Substitutions in an antibody Fv directed at a DUF1330 domain-containing protein

The target was a DUF1330 domain-containing protein from Gammaproteobacteria.

Target sequence: MSLMIALIRVNSLVDFESYRAKVPATLEPYGGEIKFRAKNITTLVDENELGGFSQIALLRFPSQDDMNDWYASDAYQNLTKLRTSAGSFTMLGFNSC

Starting Fv, with VH and VL each numbered sequentially: VH: QVQLVQSGAEVKKPGASVKVSCKAFGYTFTDHVIHWVRQAPGQGLEWVGWIIPFDGPTNYAQKFQGRVTMTRDTSISTAYMELSRLRSDDTAVYYCARQGEEEGGFWIWGQGTMVTVSS VL: DIQMTQSPSSVSASVGDRVTIACRASESISNRLNWYQQRPGKAPQLLIYAASELGSGVPSRFSGSGSGTDFTLTINSLQPEDFATYYCQQFVGGRYTFGGGTKLEIK

All structures and changes in binding described here were predicted by a computational model rather than observed in experiments.

(1) The first candidate combined H to Y at position 32 and Q to K at position 99 of VH with F to G at position 91 of VL. It was expected to be a much weaker binder than the starting design, which remained the current lead. In the lead, VH H32 and VH Q99 both lay against target E28 and hydrogen-bonded to it, the glutamine through the target backbone, while VL F91 rested on target G31. The candidate could not be placed reliably on the target, so its contacts were unknown. Altering two partners of target E28 at once may have disrupted that site, but the effect could not be assigned to any one substitution.

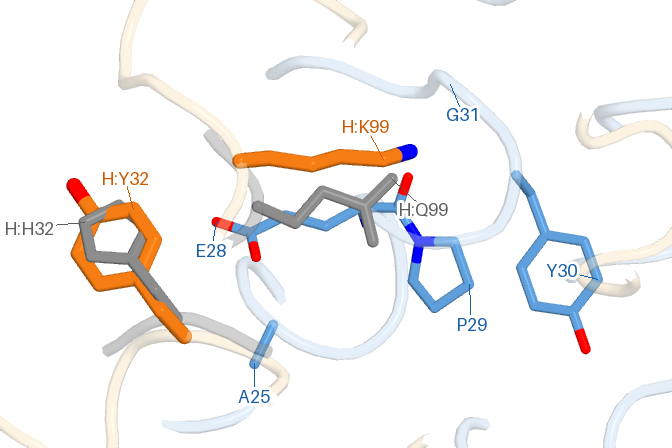
VH Q to K at position 99 and H to Y at position 32 are overlaid on the earlier pose near target E28, P29 and G31, with old side chains in gray, new ones in orange and target residues in blue. These views use one predicted model apiece and draw its polar contacts as dashes; the text counts only contacts that most of the models share.

(2) The substitution G to D at position 94 of VL, in CDR-L3, made predicted binding much weaker, and it was not kept. The glycine had only grazed target P29 and Y30, and no dependable binding arrangement emerged for the aspartate. Glycine fits tight spaces and allows backbone conformations that other residues disfavor, so an added side chain may have crowded the target or reshaped the CDR. A negative charge in the vicinity of target D69 could also have contributed.

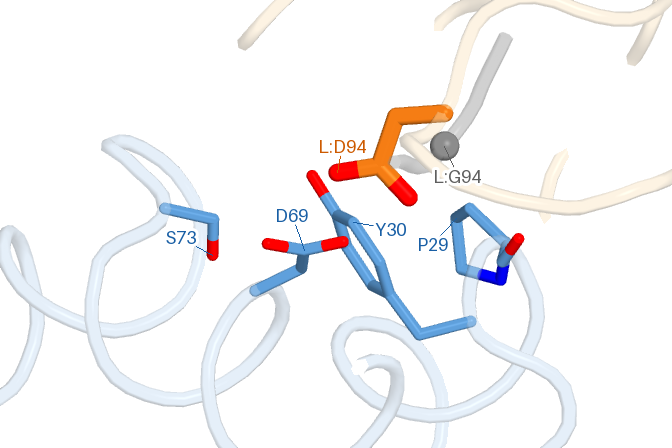
VL G to D at position 94 is superimposed on the earlier pose, with target P29, Y30, D69 and S73.

(3) A change from E to N at position 103 of VH, in CDR-H3, was expected to help, and this candidate became the current lead. The glutamate had formed a salt bridge with target R60 but had also sat close to the like charge of target E33. The shorter, neutral asparagine had neither interaction and made only light contact with target G31 and E33. Relief of the repulsion apparently outweighed the loss of the salt bridge, which suggested that a charged side chain should be judged against all of its charged neighbors.

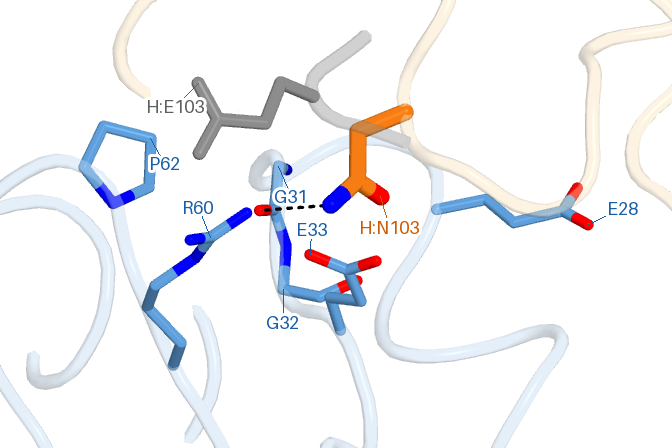
VH E to N at position 103 is shown with target G31, G32, E33 and R60.

(4) With Q to H at position 99 of VH, also in CDR-H3, predicted binding was stronger, and the substitution was carried forward. Histidine stayed against target E28 but lacked the hydrogen bond that glutamine had made to that residue's backbone. Elsewhere, VL R32 lost its packing against target P62. The contacts therefore did not explain the gain, although a less flexible ring may have suited the space better than the glutamine chain.

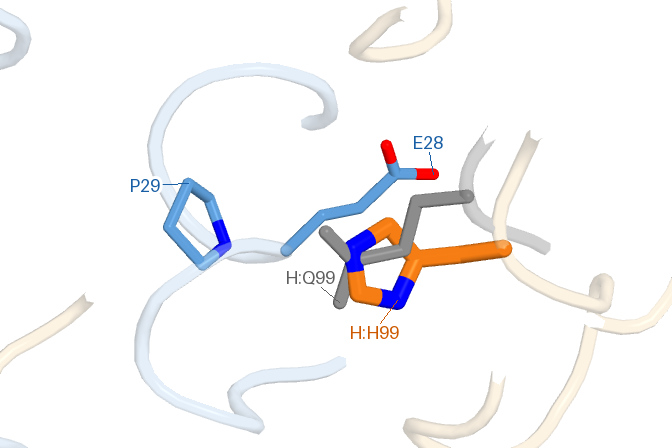
VH Q to H at position 99 is shown beside target E28 and P29.

(5) Three VH substitutions were made together: H to Y at position 32, P to L at position 53 and P to E at position 57. The set was expected to hurt greatly and was discarded. In the current lead, VH H32 hydrogen-bonded to target E28, VH P53 had no consistent contact, and VH P57 brushed target A75 and N78. No reliable complex was obtained for the candidate. Possible causes included a disturbed hydrogen bond, a CDR-H2 loosened by losing two prolines, and a new negative charge near target D74. Tyrosine at VH position 32 was shared with candidate 1, but neither candidate isolated its effect.

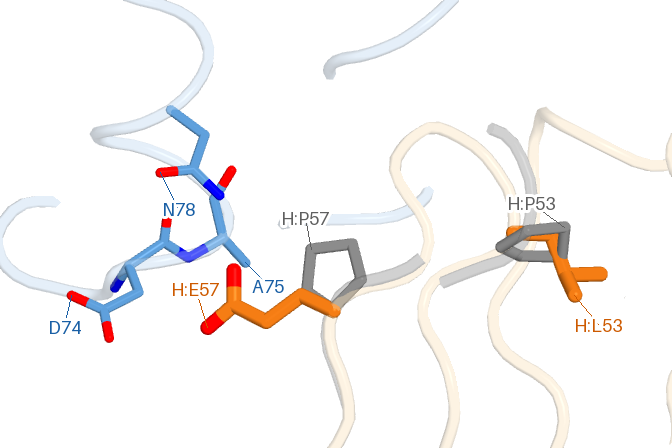
VH P to E at position 57 and P to L at position 53 are overlaid on the earlier pose, with target D74, A75 and N78.

(6) The candidate carrying P to V at position 57 of VH was expected to be a stronger binder and replaced the current lead. Like the proline, the valine touched target A75 and N78 only lightly, so the contacts offered no clear explanation. Valine retains a small nonpolar side chain while removing proline's constraint on the backbone, which may have let CDR-H2 settle more comfortably beside this target helix.

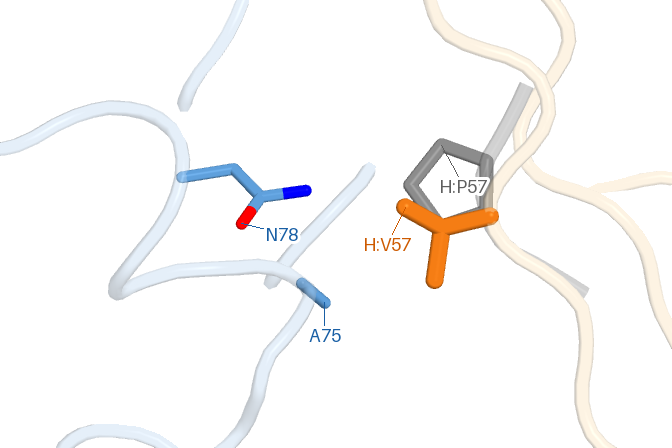
VH P to V at position 57 is shown next to target A75 and N78.

(7) This candidate carried three VL substitutions: N to I at position 31, F to S at position 91 and Y to F at position 96. Predicted binding was stronger, and all three entered the current lead. In CDR-L1, I31 packed against target P62, which the asparagine had scarcely reached. In CDR-L3, F91 had by this stage also rested on target P62, whereas the smaller serine only skimmed target P29. VL F96 kept an aromatic ring against target P29 but, lacking the hydroxyl, lost the hydrogen bond to its backbone. On the other chain, VH V57 gained packing against target D74 and N78, and VH N103 gained a hydrogen bond to the backbone of target G32. These distant changes suggested a small reseating of the Fv, for which no single substitution could be credited.

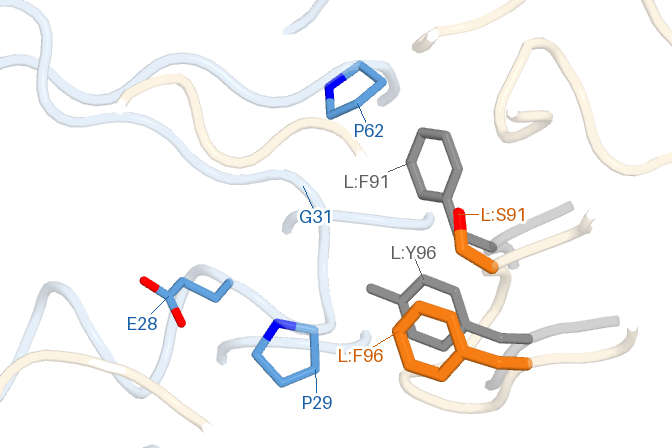
VL Y to F at position 96 and F to S at position 91 are shown with target E28, P29, G31 and P62.

(8) Predicted binding was much weaker after R to F at position 32 of VL, and the arginine was retained. This CDR-L1 residue had formed a salt bridge with target D66, hydrogen-bonded to the backbone of target P29 and Y30, and lain against target Y30 and P62. With phenylalanine, the Fv was modelled in a different orientation, in which the ring met target P29 and A75. Phenylalanine offers neither a positive charge nor side-chain hydrogen-bond donors, so the arginine's polar interactions had probably helped to fix the original orientation.

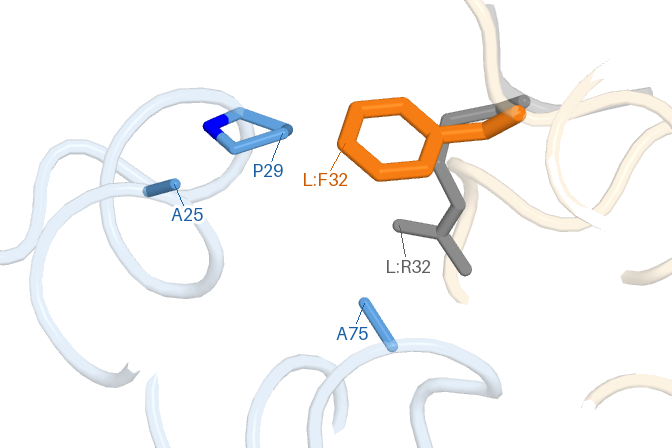
VL R to F at position 32 is shown with target A25, P29 and A75, with the earlier Fv superimposed on the candidate's pose.

(9) The next candidate joined I to L at position 52 of VH with S to G at position 30 and F to I at position 96 of VL. It was expected to be a weaker binder, and the current lead stood. VH I52 had contacted target T26 and A75, while the leucine contacted target A25 and A75. VL position 30 had no persistent contact with either side chain. VL I96 failed to maintain the phenylalanine's contact with target P29, and VH V57 no longer packed against target N78. The lost ring contact was a plausible cause, although this candidate alone could not separate the three substitutions.

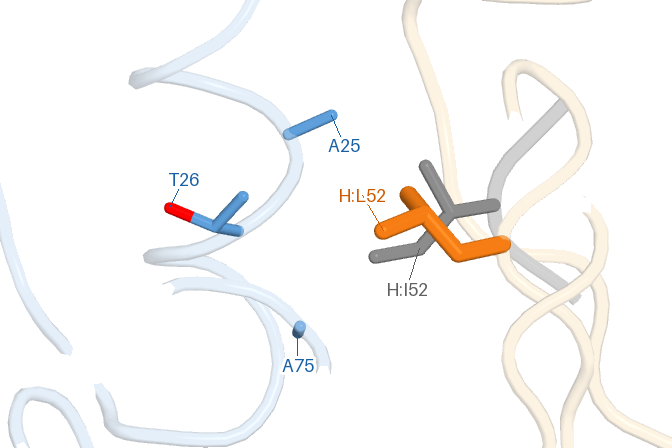
VH I to L at position 52 is shown with target A25, T26 and A75.

(10) Made alone, F to I at position 96 of VL was expected to hurt and was not adopted. Steady contact with target P29 was again lost, as was the packing of VH V57 against target N78. The hydrogen bond from VH N103 to target G32 also disappeared. Aromatic faces pack well against proline rings, and the shorter, branched isoleucine probably could not supply an equivalent surface. This substitution could thus account for the outcome of candidate 9, although the other two changes there were not thereby shown to be harmless.

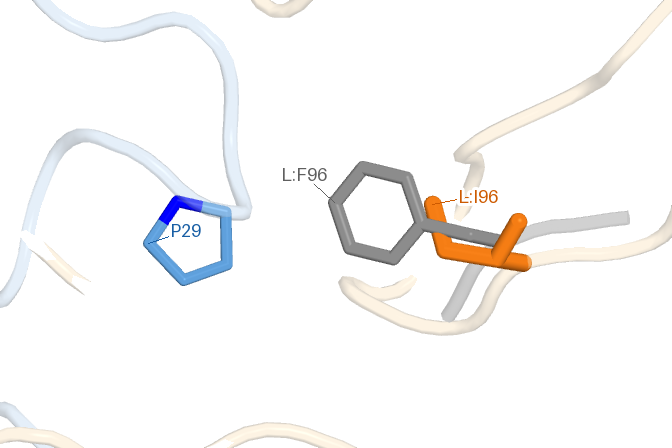
VL F to I at position 96 is shown beside target P29.

(11) The substitution N to G at position 103 of VH left predicted binding about the same, and the current lead kept its asparagine. That residue had rested against target E28 and hydrogen-bonded to the backbone of target G32, whereas glycine made no lasting contact. These interactions therefore seemed to add little net benefit. The result supported the inference that candidate 3 had gained mainly from removing the glutamate near target E33.

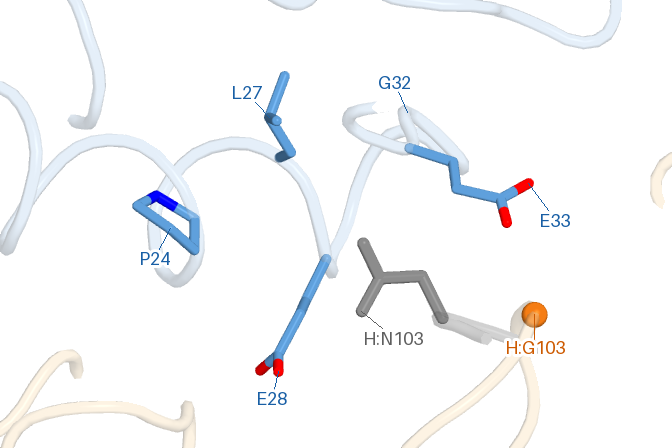
VH N to G at position 103 is shown with target P24, L27, E28, G32 and E33.

(12) A candidate with W to L at position 50 of VH, in CDR-H2, was expected to be a far weaker binder and was set aside. The tryptophan had packed against target P29, the same proline contacted by VL F96. With leucine, the position of the Fv on the target became uncertain. Leucine is hydrophobic but lacks the broad, flat surface of the indole, so nonpolar character alone appeared insufficient here.

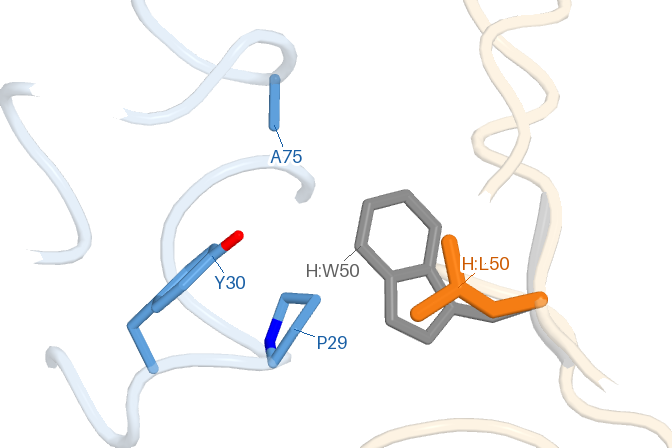
VH W to L at position 50 is overlaid on the earlier pose, with target P29, Y30 and A75.

(13) No appreciable change in predicted binding followed H to M at position 99 of VH, so histidine stayed in the current lead. Methionine lay against target E28 as histidine had, although VH V57 lost its packing against target N78 and VH N103 lost its hydrogen bond to target G32. A ring was evidently not required at VH position 99. Taken with candidate 4, this suggested that the fit against target E28 mattered more than the hydrogen bond supplied by glutamine.

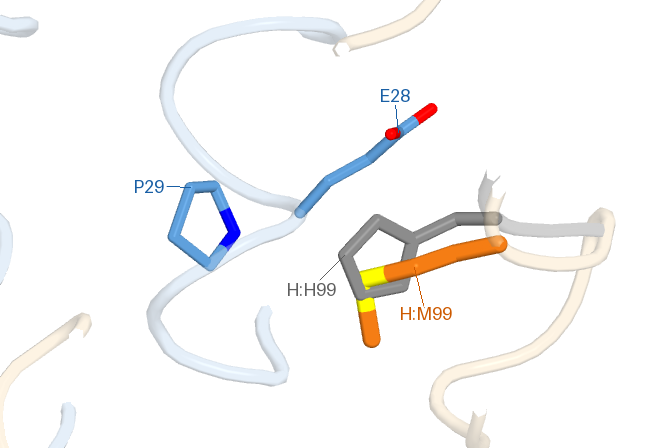
VH H to M at position 99 is shown next to target E28 and P29.

(14) In this candidate, V to K at position 57 and H to P at position 99 of VH accompanied G to N at position 93 of VL. Predicted binding was far weaker, and none was carried forward. In the current lead, VH V57 lay against target D74 and N78, VH H99 contacted target E28, and VL G93 lightly touched target Y30 and D69. The modelled complex was too uncertain for new contacts to be assigned. Proline may have distorted CDR-H3, asparagine may have crowded CDR-L3, or lysine may have fitted poorly despite the nearby target D74, and these possibilities could not be distinguished.

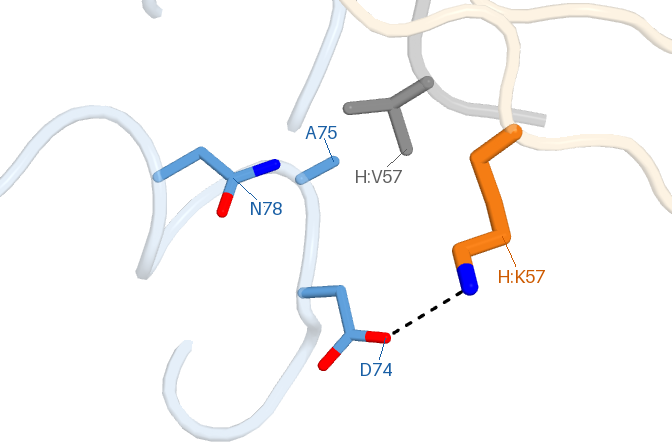
VH V to K at position 57 is shown with target D74, A75 and N78.

(15) The substitution W to Y at position 50 of VH was expected to hurt severely, and tryptophan was kept. Tyrosine still packed against target P29, and the only loss elsewhere was the hydrogen bond from VH N103 to the backbone of target G32. Candidates 11 and 13 had tolerated losing that bond, so the contacts did not explain the size of the effect. Together with the leucine result, this suggested that the position depended on the size and shape of the indole, which a smaller aromatic ring could not reproduce.

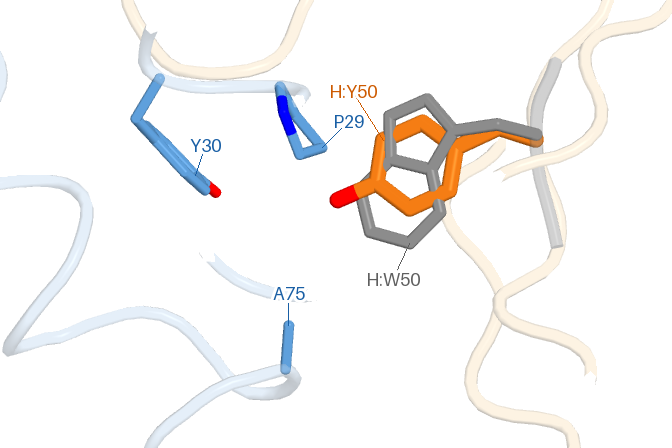
VH W to Y at position 50 is shown with target P29, Y30 and A75.

The best design overall was candidate 7, which was expected to be a much stronger binder than the starting Fv. Its VH carried P to V at position 57, Q to H at position 99 and E to N at position 103. Its VL carried N to I at position 31, F to S at position 91 and Y to F at position 96.

Final Fv: VH: QVQLVQSGAEVKKPGASVKVSCKAFGYTFTDHVIHWVRQAPGQGLEWVGWIIPFDGVTNYAQKFQGRVTMTRDTSISTAYMELSRLRSDDTAVYYCARHGEENGGFWIWGQGTMVTVSS VL: DIQMTQSPSSVSASVGDRVTIACRASESISIRLNWYQQRPGKAPQLLIYAASELGSGVPSRFSGSGSGTDFTLTINSLQPEDFATYYCQQSVGGRFTFGGGTKLEIK

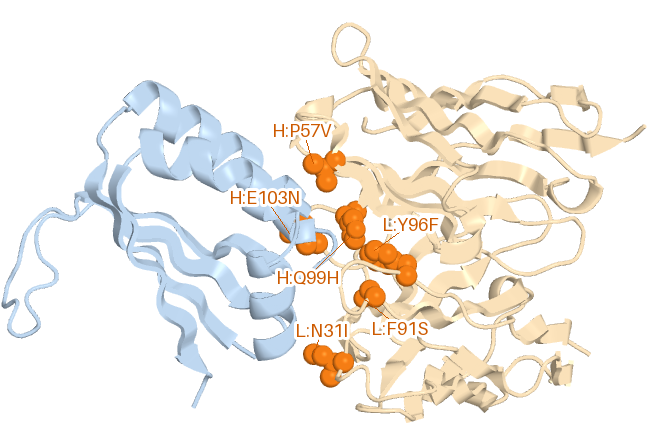
The whole final complex is shown with the target in pale blue, the Fv in pale orange and the side chains that differ from the starting design as orange spheres.

The predictions favored an interface centered on target E28 and P29, where a helix gives way to a loop. Target P29 was best served by aromatic partners, tryptophan at VH position 50 and a ring such as phenylalanine at VL position 96. Target E28 was held by hydrogen bonds from VH H32 and the backbone of VH V33, with histidine or methionine preferred for packing at VH position 99. Arginine at VL position 32 linked the loop backbone to target D66. Nonpolar side chains surrounded this core in the final model, although their separate contributions were less well established: VH I52 on target T26 and A75, VH F54 on target K22, A25 and L79, VH V57 on target D74 and N78, and VL I31 on target P62.

At VH position 103, near target E33, the predictions favored neutral asparagine or glycine over glutamate. They disfavored smaller side chains at VH position 50, as well as phenylalanine at VL position 32, aspartate in place of VL G94 and isoleucine at VL position 96. Tyrosine at VH position 32, charged residues at VH position 57, and lysine or proline at VH position 99 appeared only in combinations with much weaker predicted binding, so the case against each remained tentative.